Target, lumazine-binding protein from Flavobacterium: MEQHEKIRNAVTEFIKAGDNSDTEKLSGILHPNFKNTQHGFFENKGVVIFDKQEYIALVAAKTFGGNPRTLEIVQLDHVGSIAMVKALLKSSKLSFTSFISLVMDENNEWTVIGNFPHITTVS

Starting antibody Fv, with heavy (HC) and light (LC) chains each numbered sequentially: VH: EVQLLESGGGLVQPGGSLRLSCAASGFTIDGLGMSWVRQAPGKGLEWVSTINGPEDTTYDAESVKGRFTISRDNSKNTLYLQMNSLRAEDTAVYYCAKVTFTSPGGKLSAYFDPWGQGTLVTVSS VL: QSALTQPRSVSGSPGQSVTISCTGTRSNLGDGKYVSWYQQHPGKAPKVIIYDNSKRPSGVPDRFSGSKSGNTASLTISGLQAEDEADYYCSALILTEFLFGGGTKVTVL

Folding the sequences together gives this model.
């Protein structure tokens, strides 16, 4: 399916931009209303939400990303102009189960509008 | 009773090295945010370095990056600051502090509580 | 220059109120940013008196109050007492780095 391939490519570019600390590319992939929502950050156990600017700054600071991760897309649901992807990612230190939401913009390009990671350490 | 006790301060020449220690009692530092904050004589507070759990990720102020290294030994419940290539402007009282993170309205926030009593580092020829 | 701007000093008589400002930029103290305040007596370690703009830790008297509007946080000490004479610092976490204000000396006349 042509749209499924475009969605997979958008997710792959999102992950690679973070892994390579490529904040210019990341800014082009993220929707203006992007949110990263996670349960916990460092030792804080509460819900923490980072908007697009904050997320990009954390990638620039190497707090997020900066390490190569493997990517496996295990589920892709597409309806019209929206999509949800479940991805498994693994670096040398961290393991991620992430829900990544996408929307098609006014130029018919898929943008990442949400990232919802569950993060554990690699034993 | 929760306490932080710094040690290892002293007089050192420019270009020298010194290692500060901060012994914690009444709580376990493993997995917690811990910081060094310094204060030059007669001046204000300046953040130096932080180590955050659980992966022991570290962040340094630009003024000390590449020269200072924060670390901890969880078996001794002790925080360290290795200071290399010391300069006169590094002269200060160095405080150890525990970072407490909060997330009001989903936004990350933090404050320092408790603080140690500080240890003086003097860098002079 | 400190990234957060505080007045050098403020003074008041016993029983009066004083307010200390802490002004930053939109990016470090604007909407969605939170401030903490520290009291430091001469020769002593700092002690947190306000966190998350307006919350008091246990044991801090309710005459200490905090607020934030726009890019400016404020600490108000009402019912000023001699023991409130100290230096006061604002601080904020900007993602992974901490900022401090330059400090304000409170004098009780």
């Amino acid at each position: 399916m042509e749209q499924h391939e475009k969605i997979r490519n958008a997710v792959t570019e999102f992950i690679k931009a973070g892994d390579n600390s490529d904040t210019e590319k990341l800014s082009g992939i993220l929707h203006p209303n992007f949110k990263n929502t996670q349960h916990g950050f460092f030792e804080n156990k509460g819900v923490v939400i980072f908007d697009k600017q904050e997320y990009i700054a954390l990638v620039a600071a190497k707090t997020f990303g900066g390490n190569p991760r493997t990517l496996e897309i295990v589920q892709l649901d597409h309806v019209g102009s929206i999509a949800m992807v479940k991805a498994l990612l693994k670096s040398s230190k961290l393991s991620f189960t992430s829900f990544i939401s996408l929307v098609m913009d006014e130029n018919n390009e898929w943008t990442v509008i949400g990232n919802f990671p569950h993060i554990t350490t690699v034993s | 009773e929760v306490q932080l006790l710094e040690s290892g301060g002293g007089l050192v020449q420019p270009g020298g090295s010194l290692r500060l220690s901060c012994a914690a009692s009444g709580f376990t530092i493993d997995g917690l945010g811990m910081s060094w904050v310094r204060q030059a004589p007669g001046k204000g507070l300046e953040w130096v370095s932080t180590i955050n759990g659980p992966e022991d990720t570290t962040y340094d102020a630009e003024s000390v990056k590449g020269r200072f290294t924060i670390s901890r030994d969880n078996s001794k419940n002790t925080l360290y600051l290795q200071m290399n290539s010391l300069r006169a402007e590094d002269t200060a009282v160095y405080y150890c502090a525990k970072v407490t993170f909060t997330s009001p309205g989903g936004k990350l926030s933090a404050y320092f509580d408790p603080w140690g009593q500080g240890t003086l580092v003097t860098v002079s020829s | 220059q400190s990234a957060l701007t505080q007045p050098r000093s403020v003074s008041g008589s016993p029983g009066q109120s004083v307010t200390i400002s802490c002004t930053g930029t939109r990016s470090n103290l604007g909407d969605g940013k939170y401030v903490s305040w520290y009291q430091q007596h001469p020769g002593k370690a700092p002690k947190v008196i306000i966190y998350d703009n307006s919350k008091r830790p246990s044991g801090v008297p309710d005459r200490f109050s905090g607020s934030k509007s726009g890019n400016t946080a404020s600490l108000t000490i009402s019912g000023l007492q001699a023991e409130d004479e100290a230096d006061y610092y604002c601080s904020a976490l900007i993602l992974t780095e901490f900022l401090f204000g330059g400090g304000t000396k409170v004098t009780v006349l």

All structures and binding outcomes here were computed predictions, not measurements.

## Mutant 1: HC G53R

HC G53, in CDR-H2, only grazed target F42. The G53R mutant was predicted to keep the binding strength of the starting design, which remained the running best. The arginine lay against target F42 and E43 and hydrogen-bonded to the F42 backbone. Repulsion from target K45, and HC E55 losing contact with target L94, may have offset those gains.

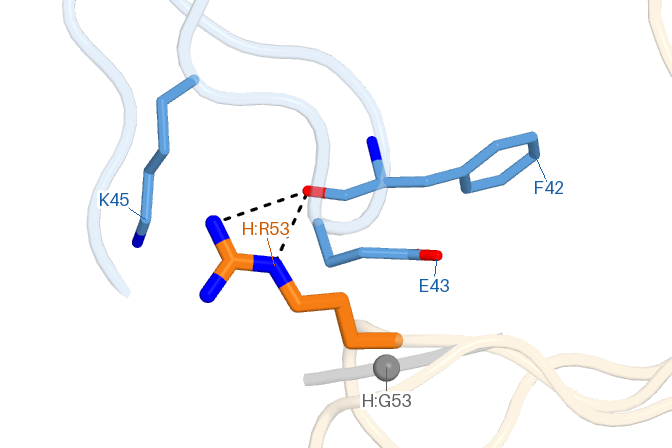
HC G53R beside target F42, E43 and K45, with the old side chain gray, the new one orange and target residues blue. The close-ups each come from a single predicted structure, whose polar contacts are dashed; the discussion ignores those that don't recur across predictions.

## Mutant 2: HC G106Y

HC G106, in CDR-H3, shared a backbone-to-backbone hydrogen bond with target I49. G106Y was predicted to favor complex formation greatly and became the running best. The tyrosine kept that bond and packed against target V47 and I49, probably burying hydrophobic strand surface that glycine could not cover. HC P54 replaced HC F101 against target F42, and HC S103 reached target G46.

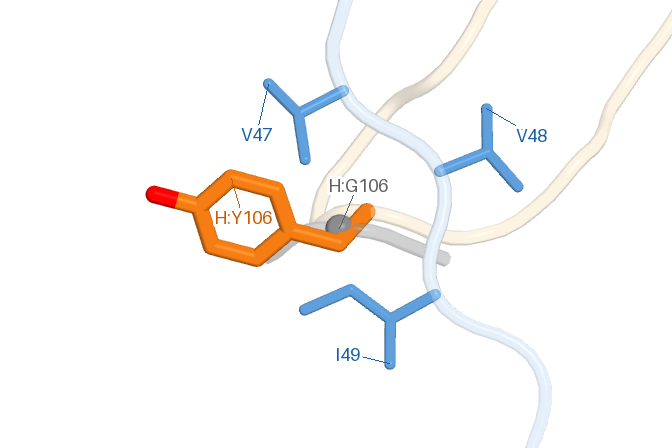
HC G106Y with target V47, V48 and I49.

## Mutant 3: HC F101Q

HC F101, in CDR-H3, had only faint contact with target E43 and N44. In the F101Q mutant, the modelled interaction was about as strong as before, so the running best stood. The glutamine hydrogen-bonded to the target F41 backbone and, through its own backbone, to target E43. Packing lost at HC S103 and LC L95 may have cancelled any benefit.

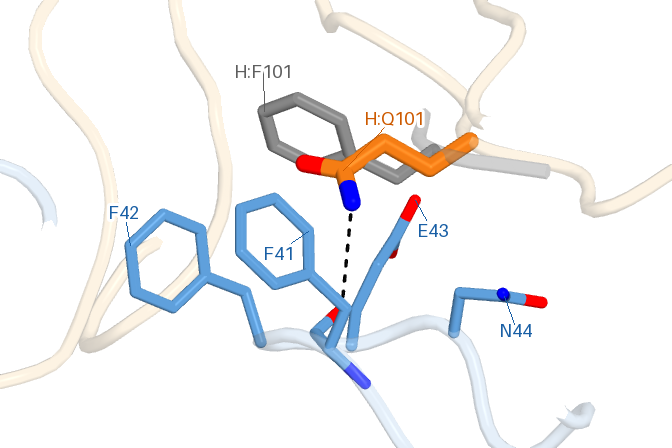
HC F101Q with target F41, F42, E43 and N44.

## Mutant 4: LC T96Y

LC T96, in CDR-L3, brushed target L58, A61 and T63. With T96Y, predicted binding held steady versus the running best, and the mutation was not kept. The ring rested on target A61, but HC K107 lost its salt bridge to target E54 and LC L95 left target A57, apparently an even trade.

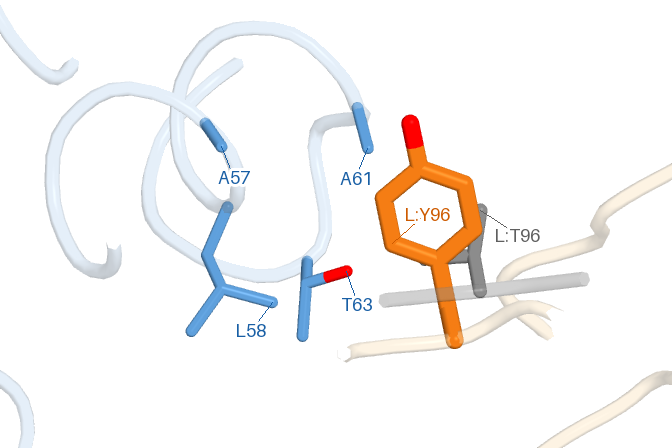
LC T96Y with target A57, L58, A61 and T63.

## Mutant 5: HC N52Q and HC S103P

HC N52, in CDR-H2, lay against target F42, and HC S103, in CDR-H3, against target G46. The model suggested that N52Q with S103P left affinity far lower than before, and both were dropped. The glutamine still met target F42, while the proline lost G46 and only skimmed target N44 and V48. Proline may have strained the loop, or the longer amide may have fitted poorly; neither was tested alone.

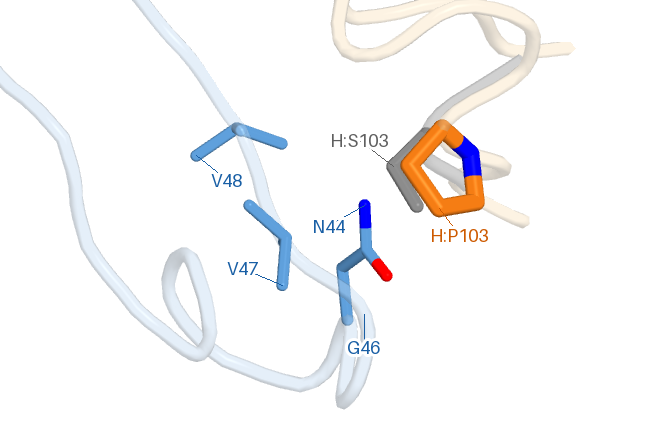
HC S103P with target N44, G46, V47 and V48.

## Mutant 6: HC T57N and LC L93Y

HC T57, in CDR-H2, scarcely reached target A61 and K62, and LC L93, in CDR-L3, had no consistent target contact. Computed affinity for T57N with L93Y showed an improvement, and the pair became the running best.

The asparagine packed against target K62 and hydrogen-bonded to its backbone, while the tyrosine just grazed target L58. HC E55 and HC F101 gained contacts, whereas HC Y59, HC S103 and LC L95 lost some. The new bond plausibly helped, though neither mutation could be credited alone.

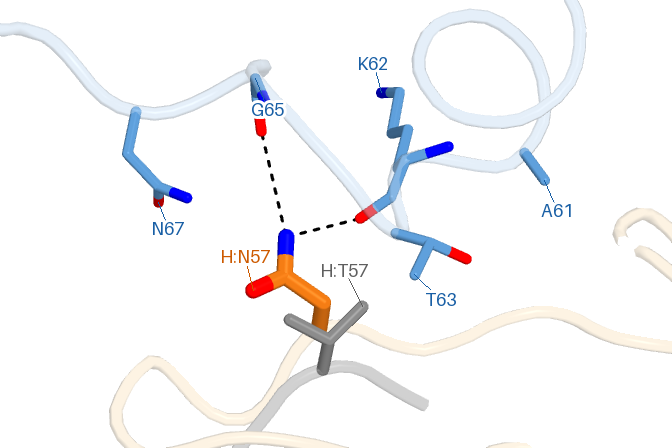
HC T57N with target A61, K62, T63, G65 and N67.

## Mutant 7: HC E55D

HC E55, in CDR-H2, hydrogen-bonded to target N67 and S91 and packed against target N67, K93 and L94. E55D was predicted to disfavor complex formation relative to the running best and was discarded. The aspartate lost both bonds and kept only marginal contact, although other binder residues gained hydrogen bonds. Since the charge was unchanged, shorter reach was the likely cause.

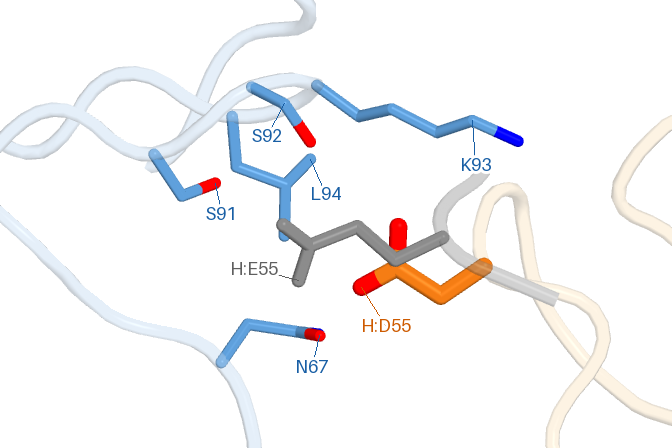
HC E55D with target N67, S91, S92, K93 and L94.

## Mutant 8: HC Y59M

HC Y59, in CDR-H2, rested on target A61. In the Y59M mutant, the predicted interaction with the target was strengthened, making it the running best. The methionine only brushed target A61 and T63, so the contacts did not explain the gain.

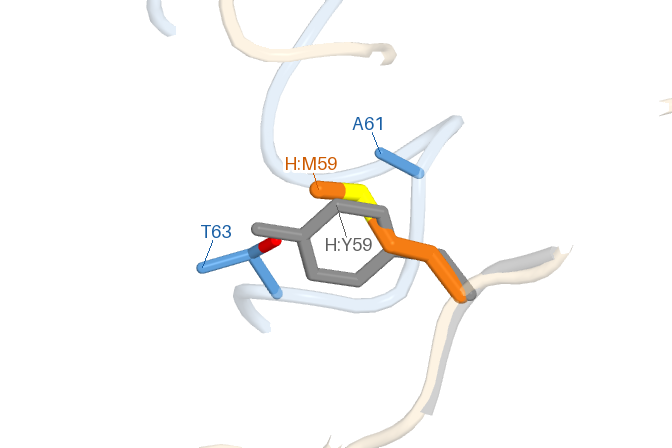
HC Y59M with target A61 and T63.

## Mutant 9: HC E55L and LC L95E

HC E55 still bonded to target N67 and S91, and LC L95, in CDR-L3, lay against E54 and L58 on a target helix. The mutant carrying E55L and L95E was predicted to lose much strength against the running best and was not kept.

The new leucine touched target N67 and K93 but could not form the hydrogen bonds. The new glutamate kept the helix contacts but put a negative charge beside target E54. Lost bonds and repulsion probably both contributed, in unknown shares.

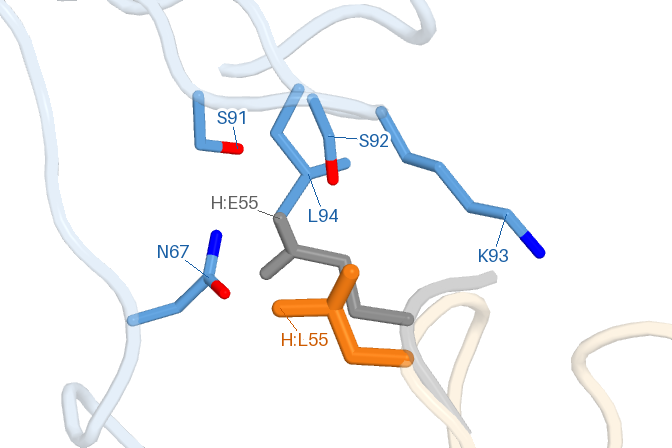
HC E55L with target N67, S91, S92, K93 and L94.

## Mutant 10: HC L32N and LC T96L

HC L32, in CDR-H1, packed against target E43, and LC T96 now sat on target A57. L32N with T96L was predicted to disfavor complex formation, leaving the running best in place. The asparagine hardly reached target E43, the new leucine met target L58 and T63, and HC E55 lost packing on target N67. These losses may have outweighed contacts gained elsewhere, but the mutations' effects could not be separated.

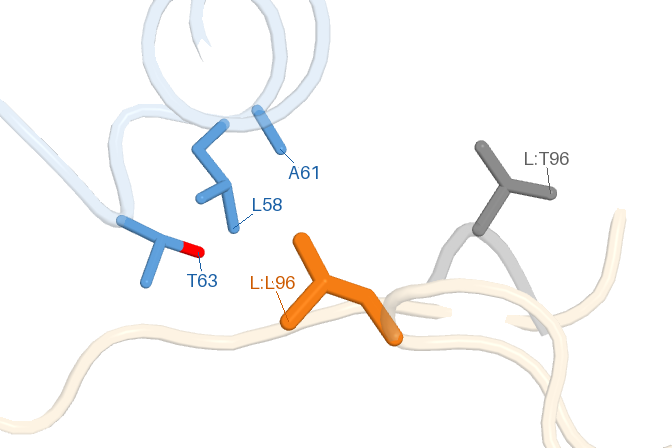
LC T96L with target L58, A61 and T63, the old binder overlaid on the new pose.

## Mutant 11: LC L95H

LC L95 leaned on target E54 and L58. The model suggested that L95H left affinity lower than in the running best, so leucine stayed. Histidine touched the same residues, and the contacts alone gave no explanation. Its flat, more polar ring may have suited target L58 less well.

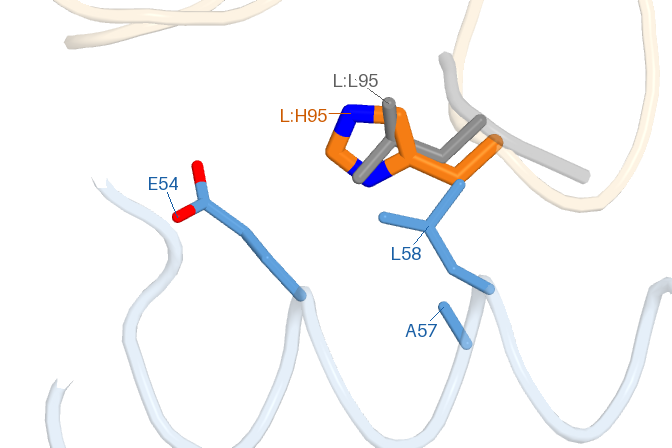
LC L95H with target E54, A57 and L58.

## Mutant 12: HC M59L

HC M59 made glancing contact with target A61 and T63. Computed affinity for M59L showed no real departure from the running best, and methionine was retained. The leucine packed against target A61, as tyrosine had. This suggested that a smaller, nonaromatic side chain mattered more than that contact.

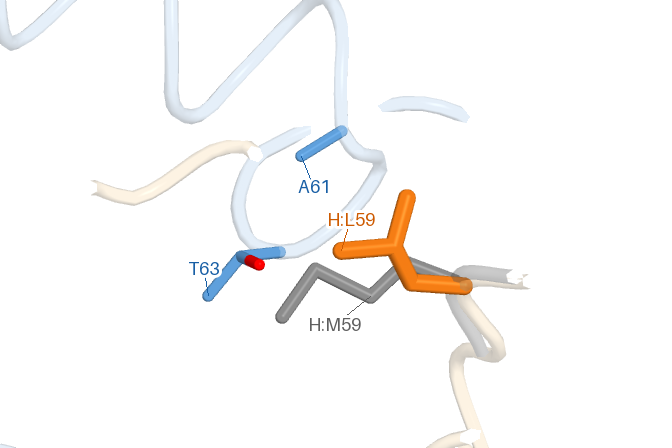
HC M59L with target A61 and T63.

## Mutant 13: HC L108V

HC L108, in CDR-H3, nestled against target F41 and F50. The L108V mutant was predicted to keep the strength of the running best and was not carried forward. Valine reached both rings, and the HC F101 backbone gained a hydrogen bond to target N44. The aromatic patch appeared to accept either aliphatic side chain.

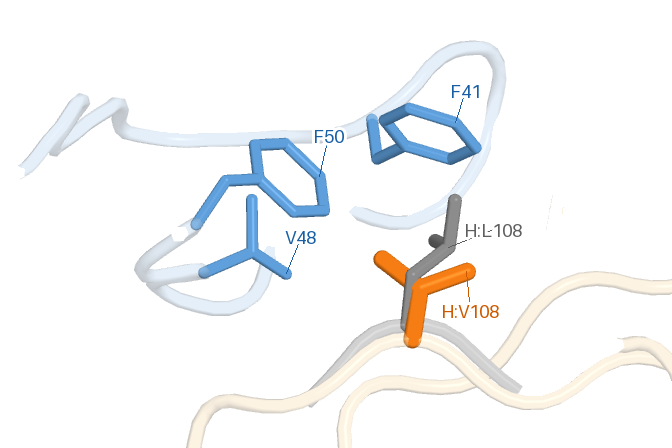
HC L108V with target F41, V48 and F50.

## Mutant 14: HC N57V and HC L108V

HC N57 hydrogen-bonded to the target K62 backbone, and HC L108 contacted target F41 and F50. With N57V and L108V, predicted binding deteriorated versus the running best, and neither was kept.

Both valines preserved the packing, but the K62 bond disappeared, as did HC E55 packing on target N67. New contacts from HC K107 evidently did not compensate. Because L108V alone had been neutral, N57V and its missing amide were the likelier cause.

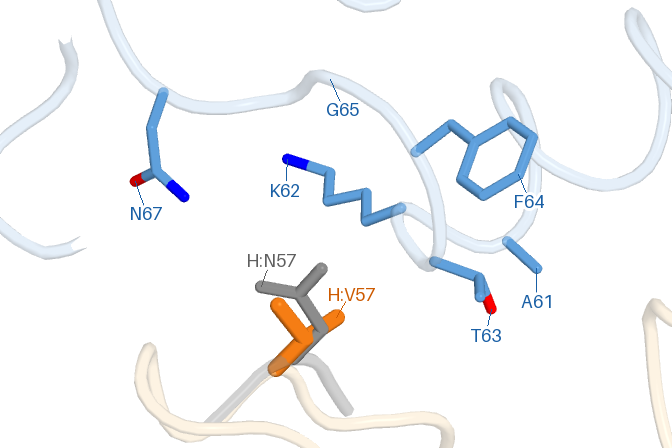
HC N57V with target A61, K62, T63, F64, G65 and N67.

## Mutant 15: LC L95T

LC L95 spanned target E54 and L58. In the L95T mutant, the modelled interaction was weakened, and the running best stood. Threonine kept target L58 but lost E54, probably being too short to cover both turns of the helix.

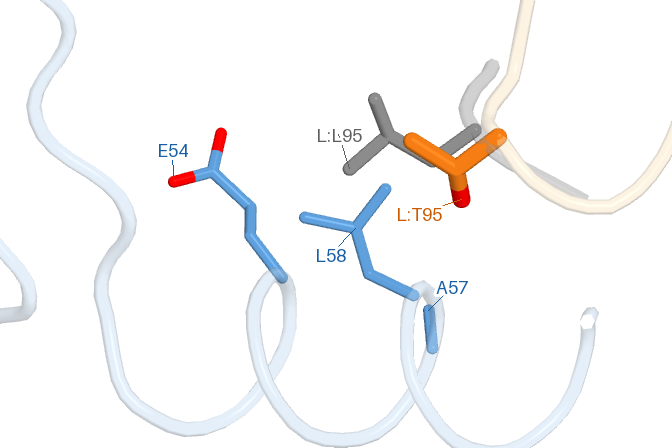
LC L95T with target E54, A57 and L58.

## Final design

The overall best carried HC T57N, HC Y59M, HC G106Y and LC L93Y. It was predicted to bind far better than the start, and its interface was modelled with confidence.

Final sequence: VH: EVQLLESGGGLVQPGGSLRLSCAASGFTIDGLGMSWVRQAPGKGLEWVSTINGPEDNTMDAESVKGRFTISRDNSKNTLYLQMNSLRAEDTAVYYCAKVTFTSPGYKLSAYFDPWGQGTLVTVSS VL: QSALTQPRSVSGSPGQSVTISCTGTRSNLGDGKYVSWYQQHPGKAPKVIIYDNSKRPSGVPDRFSGSKSGNTASLTISGLQAEDEADYYCSAYILTEFLFGGGTKVTVL

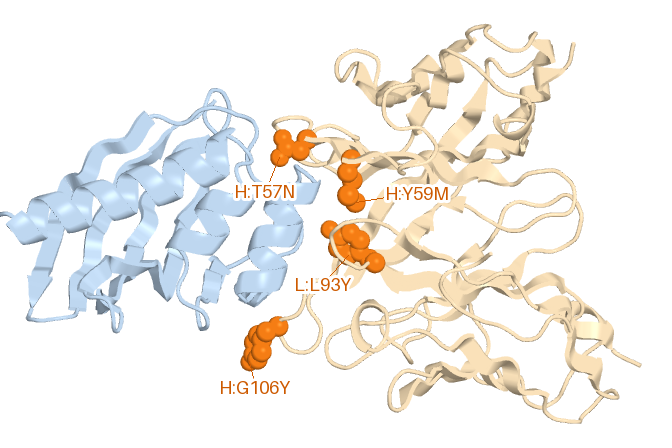
The whole final complex, with the target pale blue, the binder pale orange and side chains that differ from the start as orange spheres.

In CDR-H3, the predictions most clearly favored tyrosine at HC 106, covering target V47 and I49 while keeping the backbone bond. Leucine or valine at HC 108 served target F41 and F50, and HC K107 formed a salt bridge with target E54.

In CDR-H2, they favored polar groups with the reach to hydrogen-bond: glutamate at HC 55 for target N67 and S91, and asparagine at HC 57 for the target K62 backbone. Methionine or leucine was preferred to tyrosine at HC 59. Against the target helix, leucine at LC 95 fared best, while the contribution of LC Y93 remained unresolved.

The predictions argued against shortening HC E55 or placing histidine or threonine at LC 95. Paired mutations also cautioned, less directly, against nonpolar residues at HC 55 or HC 57, an acid beside target E54, HC N52Q with HC S103P, and HC L32N with LC T96L. New contacts at HC 53, HC 101 or LC 96 brought no predicted gain when existing ones were lost in exchange.